# Minibinder substitutions against a MmcQ/YjbR family protein

The target was a MmcQ/YjbR family DNA-binding protein from Bacillota.

Target sequence: MTFQETISAYIQERYQITPDFPFKKHPDYLVFRHPRNAKWFALIMPLDAQLLGATENKQLTILTVKLAPELIALLKNQPGYFPAYHMNKEHWLSLSEEIPLSQVFSFIDESYQRSY

Starting binder sequence: QDRIRRFRQLISTIIELARRFGADADQIRDELNFLLSIIESSGGDFDDEEIDKFLFDFFRNFFRSQ

This is the structural model for those sequences.
């Protein structure tokens, strides 16, 4: 399964949430909304790695989630993490598919809880 | 350019209304600024109907969460 499929399956299984596709010109951008209040808590986008400041010339699938600012400060300079793409960099963090799934799922859960 | 400026003004109004009704204005700012950033980075390649649909769905979701 792709990274996007794996994340979508996790969110569906755990929270019974399907993604929105709010950008017609970017049909592969997925937004997950908290059902209580419609707040975005996870975004999935294929992006050129160069847009994230990486030197590799390839496309990455990027997950963006809302985390505690102190956790973002610890992670933002580690491999596979990036300053949030087009979101408030103090409260959101972008990560790639090289991050272990157990950590990815934990961050999704935190983002969901912070959007309550 | 006129269109983007008017859209920025609309976003500011939406954020102000969110504050007045006790909604999470910071979250709404983050979401609408993401949309604006995508539009600007695409050179304004979004048509007006697409932007209108996005805003309609945004407000519909906002009122549903009431």
């Amino acid at each position: 399964m792709t990274f996007q499929e794996t994340i979508s399956a996790y969110i569906q299984e755990r929270y019974q949430i399907t993604p929105d596709f709010p950008f017609k010109k970017h049909p592969d951008y997925l937004v997950f909304r908290h059902p209580r209040n419609a707040k975005w808590f996870a975004l999935i986008m294929p992006l050129d790695a160069q847009l994230l400041g990486a030197t590799e010339n390839k496309q990455l699938t990027i997950l963006t989630v809302k985390l505690a600012p102190e956790l973002i400060a610890l992670l933002k300079n580690q491999p596979g993490y990036f300053p949030a793409y087009h979101m408030n960099k103090e409260h959101w963090l972008s990560l790639s598919e090289e991050i272990p799934l157990s950590q990815v799922f934990s961050f999704i859960d935190e983002s969901y809880q912070r959007s309550y | 350019q006129d269109r983007i400026r008017r859209f920025r003004q609309l976003i500011s109004t939406i954020i102000e209304l969110a504050r007045r009704f006790g909604a999470d204005a910071d979250q709404i700012r983050d979401e609408l600024n993401f949309l604006l950033s995508i539009i600007e980075s695409s050179g304004g390649d979004f048509d007006d109907e697409e932007i209108d649909k996005f805003l309609f769905d945004f407000f519909r979701n906002f009122f549903r969460s009431q």

Every structure and binding outcome here came from prediction, not measurement.

Trial 1. The model suggested that Phe34→Leu with Phe54→Tyr left affinity far lower than before. No reliable pose emerged. Binder Phe34, on helix 2, had lain against target Phe23, Trp40, Leu43, Met45, His86 and Met87, and Phe54, on helix 3, against target Pro22, Phe23 and Trp40. Leucine may have underfilled this largely nonpolar site, or tyrosine may have buried an unpaired hydroxyl.

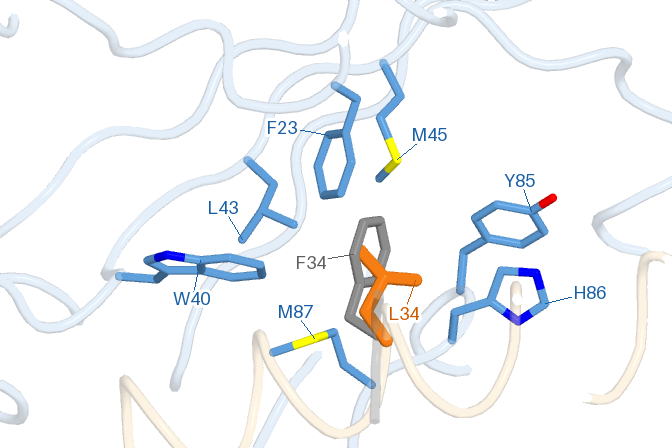
Phe34→Leu, overlaid on the earlier pose near target Phe23, Trp40 and Met87, with the old side chain gray, the new one orange and target residues blue. Throughout, dashed lines are the polar contacts of just the one model drawn; the text counts only contacts that most of the models share.

Trial 2. With Asp24→Val and Phe34→Ser, the complex was predicted to form far less readily. The binder could not be placed with confidence. Valine could not keep the salt bridge from loop residue Asp24 to target Lys39, and small, polar serine presumably left the space around position 34 unfilled.

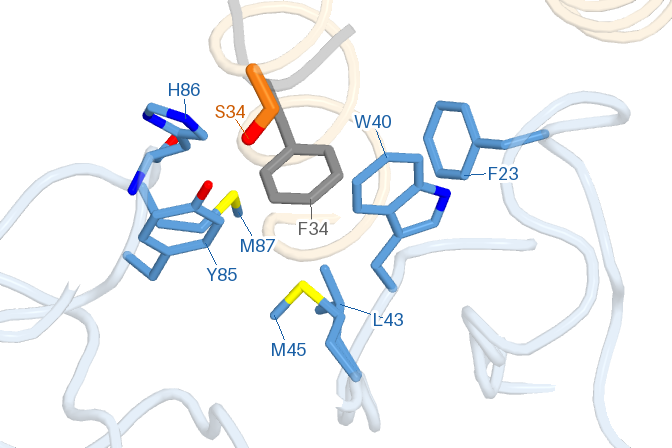
Phe34→Ser, overlaid on the earlier pose near target Phe23, Trp40 and Leu43.

Trial 3. Gln27→Leu, Ser37→Gln, Ser41→Ala and Asp47→Ala together drew a computed call of far worse. On helix 2, Gln27 had hydrogen-bonded to target Lys66 and the backbone of target Trp40, which a leucine side chain cannot do. Ser37 had rested against target His86, where glutamine may have been too bulky; Ser41 and Asp47 had only grazed the target. Without a dependable pose, the cause stayed open.

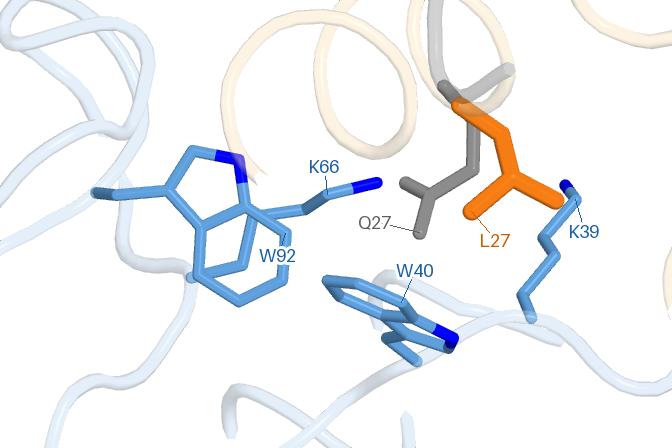
Gln27→Leu, overlaid on the earlier pose near target Lys39, Trp40 and Lys66.

Trial 4. Carrying Asn33→Thr, the binder was expected to bind about as well as the best design so far. Neither side chain held a lasting target contact from this helix 2 position. Elsewhere, binder Glu31 gained a salt bridge to target Arg33 and Gln27 lost its hydrogen bonds, with no evident net effect. The starting design was retained.

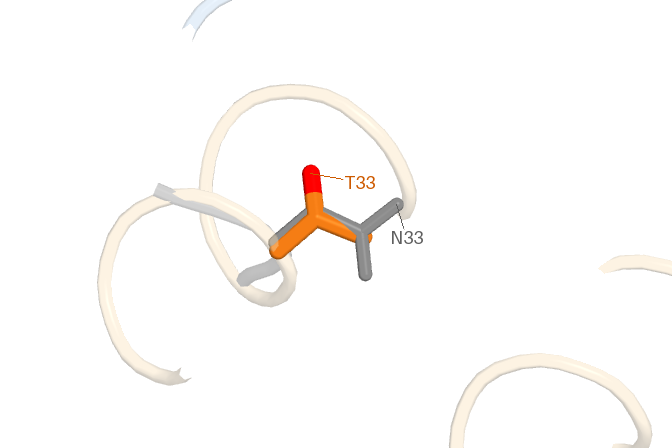
Asn33→Thr, with no target residue near enough to be drawn.

Trial 5. The model suggested that Ile38→Met with Glu50→Asp left affinity higher than before. On helix 2, Ile38 had touched only target His86, whereas the longer, flexible methionine also reached target Phe23 and Tyr29, plausibly filling out an aromatic patch. On helix 3, Asp50 kept the hydrogen bonds to the backbone of target Lys24 and Lys25, and lay against target Phe23 and Lys25 instead of Lys24. Their contributions could not be separated, and both were carried forward.

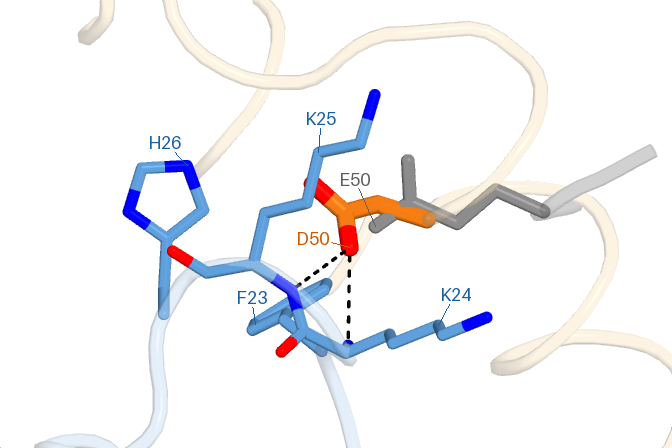
Glu50→Asp beside target Phe23, Lys24, Lys25 and His26.

Trial 6. After Asp24→His, Gln27→Arg, Glu31→Tyr and Phe46→Leu, the complex was predicted to form far less readily. No trustworthy pose was found. The variant gave up the acids paired with target Lys39 and Arg33 and added a positive charge where Gln27 had touched that lysine, probably a poor match for a basic surface. It also removed the Phe46 ring, which had reached from a binder loop to target Phe23, His26 and Tyr29.

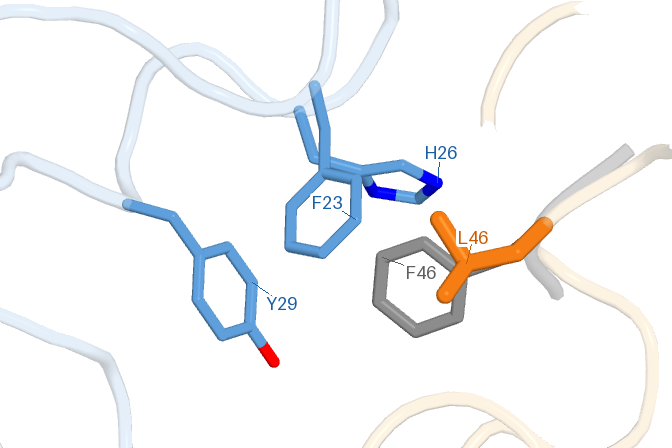
Phe46→Leu, overlaid on the earlier pose near target Phe23, His26 and Tyr29.

Trial 7. For Glu31→Gln, Leu35→Phe, Phe46→Tyr and Phe54→Leu, the computed call was far worse. The binder's placement was uncertain. Glutamine lacked the charge that had paired Glu31, on helix 2, with target Arg33. The other three positions had all touched target Phe23, so resizing them together may have spoiled the fit around that ring.

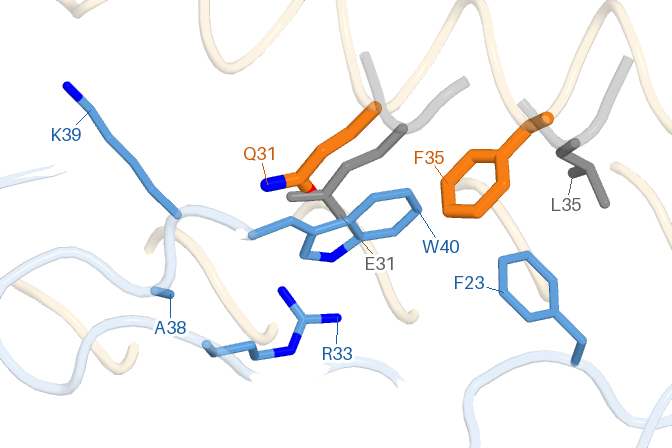
Glu31→Gln and Leu35→Phe near target Phe23, Arg33 and Trp40.

Trial 8. Carrying Gln27→Arg, Glu31→Asp, Phe34→Tyr and Asn61→Val, the binder was predicted to be far weaker than the best design so far. It had no reliable pose. Arginine may have repelled target Lys39, the shorter aspartate may have fallen short of target Arg33, and tyrosine brought a hydroxyl into a mostly nonpolar site. Valine also changed the helix 3 side chain lying against target Arg33 and Ala38.

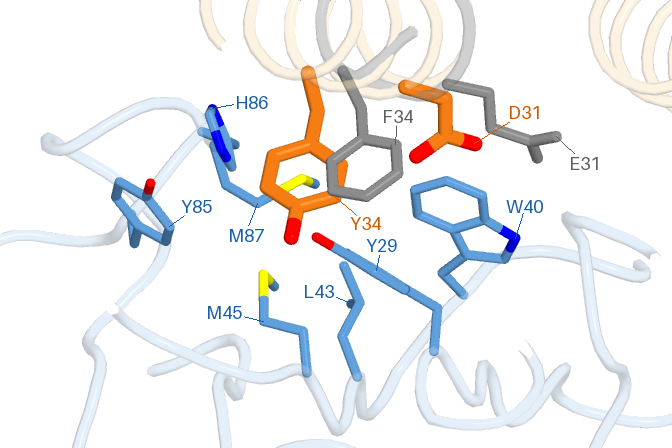
Phe34→Tyr and Glu31→Asp, overlaid on the earlier pose near target Trp40, Leu43 and Met45.

Trial 9. The model suggested that Asp24→Ser, Glu31→Ile, Glu49→Asp and Lys53→His left affinity far lower than before. The prediction settled on no convincing pose. The acids facing target Lys39 and Arg33 were removed, which seemed a likely cost. Two helix 3 side chains were also shortened: Glu49, which had formed salt bridges with target Lys24 and Lys25, and Lys53, which had hydrogen-bonded to the backbone of target Phe21.

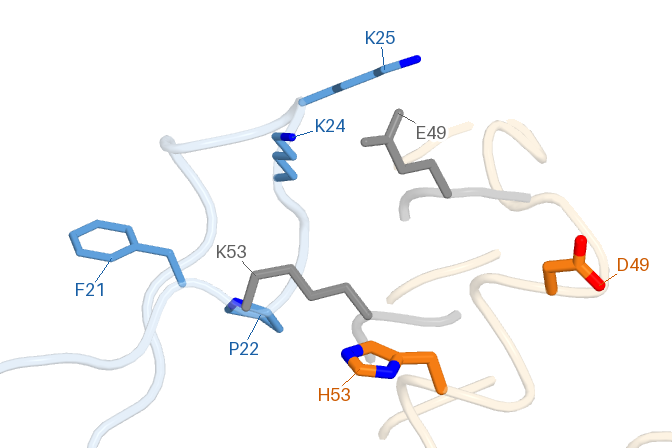
Lys53→His and Glu49→Asp, overlaid on the earlier pose near target Phe21, Lys24 and Lys25.

Trial 10. With Gln27→Phe, the complex was predicted to form more readily. In the best design so far, Gln27 had already lost its hydrogen bonds and simply lay against target Lys39. Phenylalanine covered both that lysine and target Ala38, probably because a broad ring suits a methyl group and the hydrocarbon stem of a lysine. Neighbouring binder Asp26 also gained a salt bridge to target Lys39. Phe27 was carried forward.

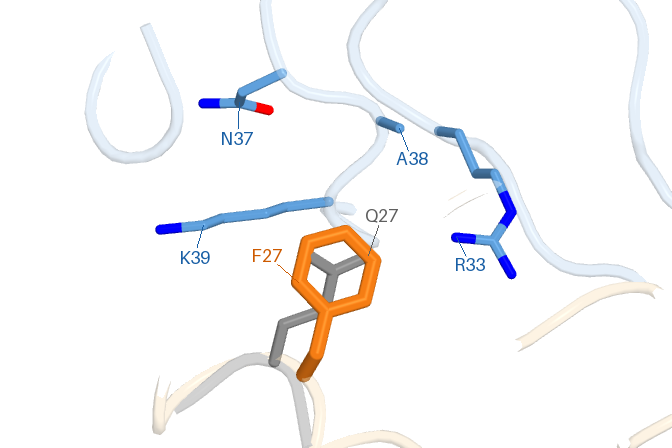
Gln27→Phe near target Arg33, Asn37, Ala38 and Lys39.

Trial 11. Phe27→Asn with Asn61→Arg received a computed call of far worse. Asn27 still touched target Lys39 but did not reach Ala38. Binder Arg61 also lost contact with that alanine and put its positive charge close to target Arg33, and the Asp26 salt bridge disappeared. Lost packing and charge repulsion were both plausible causes.

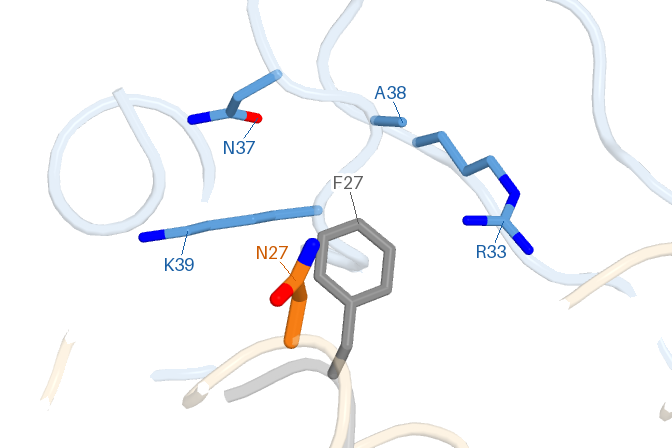
Phe27→Asn near target Arg33, Asn37, Ala38 and Lys39.

Trial 12. Carrying Asn61→Arg alone, the binder was expected to be far weaker than the best design so far. The arginine again sat beside target Arg33 with no acidic partner, suggesting unrelieved repulsion. Neither it nor binder Phe27 touched target Ala38 any longer, and binder Asp26 parted from target Lys39. In this setting, the one substitution was enough to cause the drop.

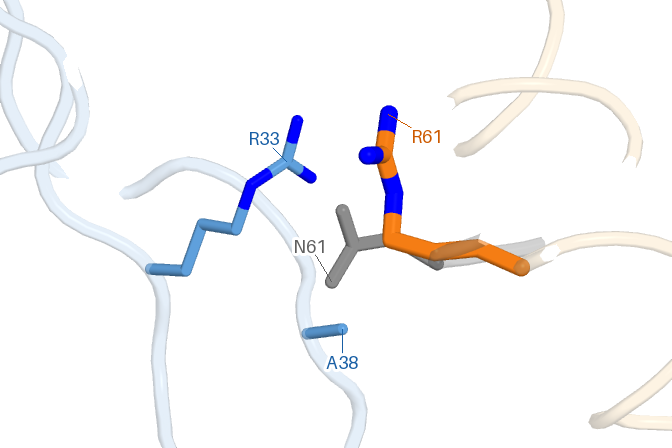
Asn61→Arg beside target Arg33 and Ala38.

Trial 13. The model suggested that Ile14→Leu, Ser37→Ala, Asp45→Glu and Asn61→Arg left affinity higher than before. Binder Arg61 remained near target Arg33 but now formed a salt bridge with target Asp20, which may have offset the repulsion. Ala37 stayed against target His86, while binder Ser41 took over the hydrogen bond to it. In the loop, the longer Glu45 lay against target His26 and hydrogen-bonded to it, and its backbone bonded to target Lys25. Leu14, on helix 1, made no lasting target contact. No one substitution could be credited, and all four were carried forward.

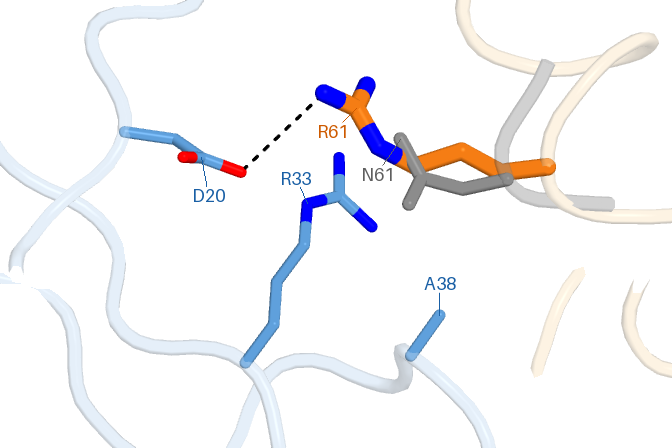
Asn61→Arg near target Asp20, Arg33 and Ala38.

Trial 14. After Ala23→Val and Phe27→Asn, the complex was predicted to form far less readily. Binder position 23, in a loop, stayed clear of the target. Asn27 again failed to cover target Ala38, while binder Asp30 lost its packing against target Met87 and Trp92, and Glu31 its salt bridge. New contacts elsewhere apparently did not compensate. Losing the ring was the likelier cause, though it was not tested alone.

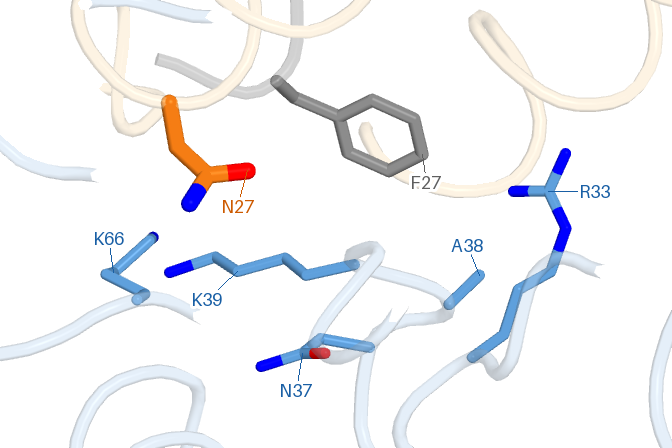
Phe27→Asn near target Ala38, Lys39 and Lys66.

Trial 15. For Phe54→Leu with Arg61→Lys, the computed call was far worse. No dependable pose emerged. Leucine offered less surface to target Pro22, Phe23 and Trp40. Lysine kept the positive charge near target Arg33 but, being shorter and lacking arginine's forked tip, may have paired less well with target Asp20.

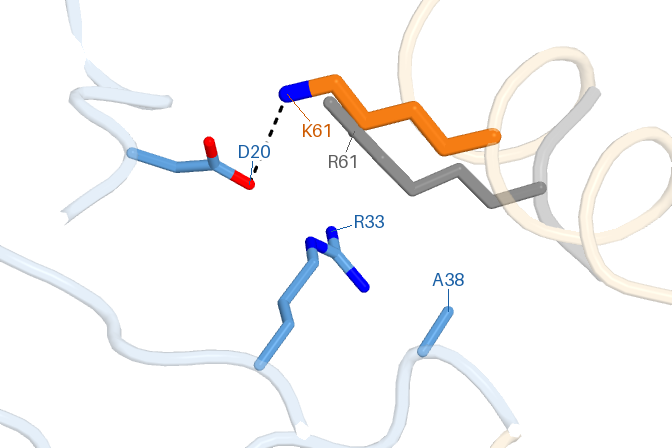
Arg61→Lys near target Asp20, Arg33 and Ala38.

Trial 16. Carrying Phe27→Ser and Ser65→Gly, the binder was predicted to be far weaker than the best design so far. Its position on the target was unresolved. Serine was presumably too small to cover target Ala38 and Lys39. Ser65 had only brushed target Asn37, though glycine could have loosened the end of helix 3.

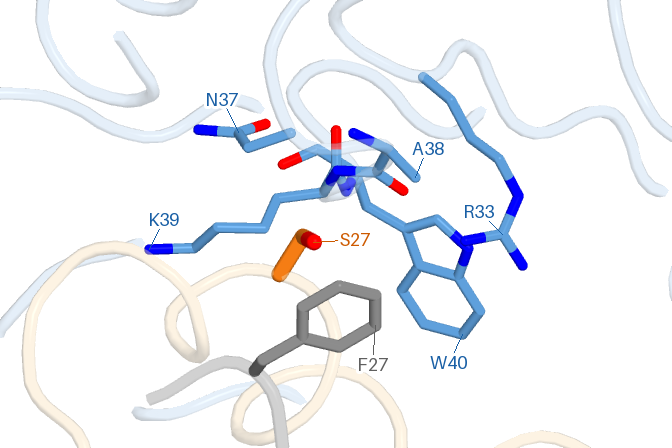
Phe27→Ser, overlaid on the earlier pose near target Ala38, Lys39 and Trp40.

Trial 17. The model suggested that Phe7→Thr with Phe27→Asn left affinity far lower than before. Asn27 gained a hydrogen bond to target Lys66 but lacked the Ala38 contact. The pose shifted, separating binder Asp30 from target Met87 and Trp92, and binder Leu35 from target Phe23. Position 7, on helix 1, held no steady target contact, but losing a large nonpolar side chain there may have disturbed the binder's own fold.

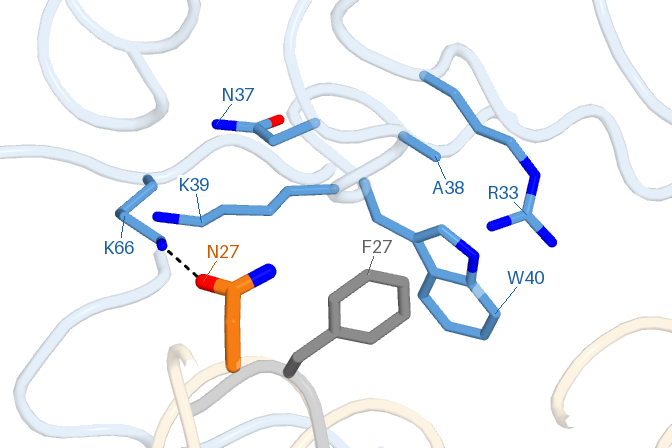
Phe27→Asn near target Ala38, Lys39, Trp40 and Lys66.

Trial 18. With Asp24→Ala, Phe27→Ser, Ala37→Ser and Glu45→Asp, the complex was predicted to form far less readily. The binder took a different pose, in which positions 24 and 27 no longer engaged the target. Ser37 met target Phe23 instead of His86, and Asp45 lay by target Lys66, Asn88 and Trp92, away from His26. Since Ser37 and Asp45 had both been compatible with the original pose, losing the hold on target Lys39 was the more plausible trigger.

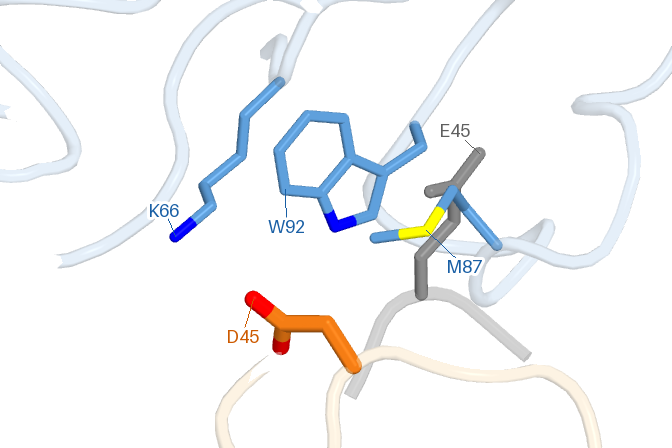
Glu45→Asp near target Lys66, Met87 and Trp92, with the old binder overlaid on the new pose.

The best design overall came from trial 13. It had a confidently modelled interface and was predicted to bind far better than the start, carrying Ile14→Leu, Gln27→Phe, Ser37→Ala, Ile38→Met, Asp45→Glu, Glu50→Asp and Asn61→Arg.

Final binder sequence: QDRIRRFRQLISTLIELARRFGADADFIRDELNFLLAMIESSGGEFDDEDIDKFLFDFFRRFFRSQ

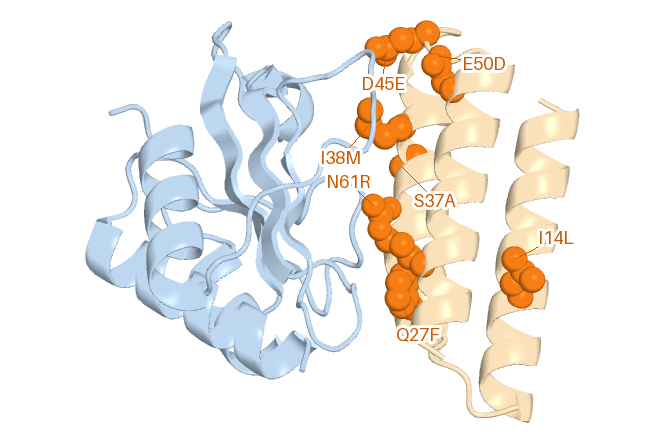
The whole final complex, with the target pale blue, the binder pale orange and side chains that differ from the start as orange spheres.

The predictions favored a nonpolar centre built around target Phe23 and Trp40. Binder Phe34 and Phe54 touched both, while Leu35, Met38 and Phe46 completed the ring of contacts around target Phe23. Small Ala37 and hydrogen-bonding Ser41 suited target His86. Phenylalanine at binder position 27, covering target Ala38 and Lys39, was the only improvement traced to a single substitution.

Around that centre, the predictions favored acids facing the target's basic residues: binder Asp24 to Lys39, Asp30 to Lys66, Glu31 to Arg33, and Asp47 and Asp50 to Lys25, with binder Glu45 hydrogen-bonding to target His26. They argued against replacing Phe34 or Phe54, altering Asp24 or Glu31, and putting a small polar residue or arginine at position 27, although these were all tested in combinations. Arginine at binder position 61 was favored only in the design where it also reached target Asp20, so an unpaired positive charge beside target Arg33 appeared best avoided.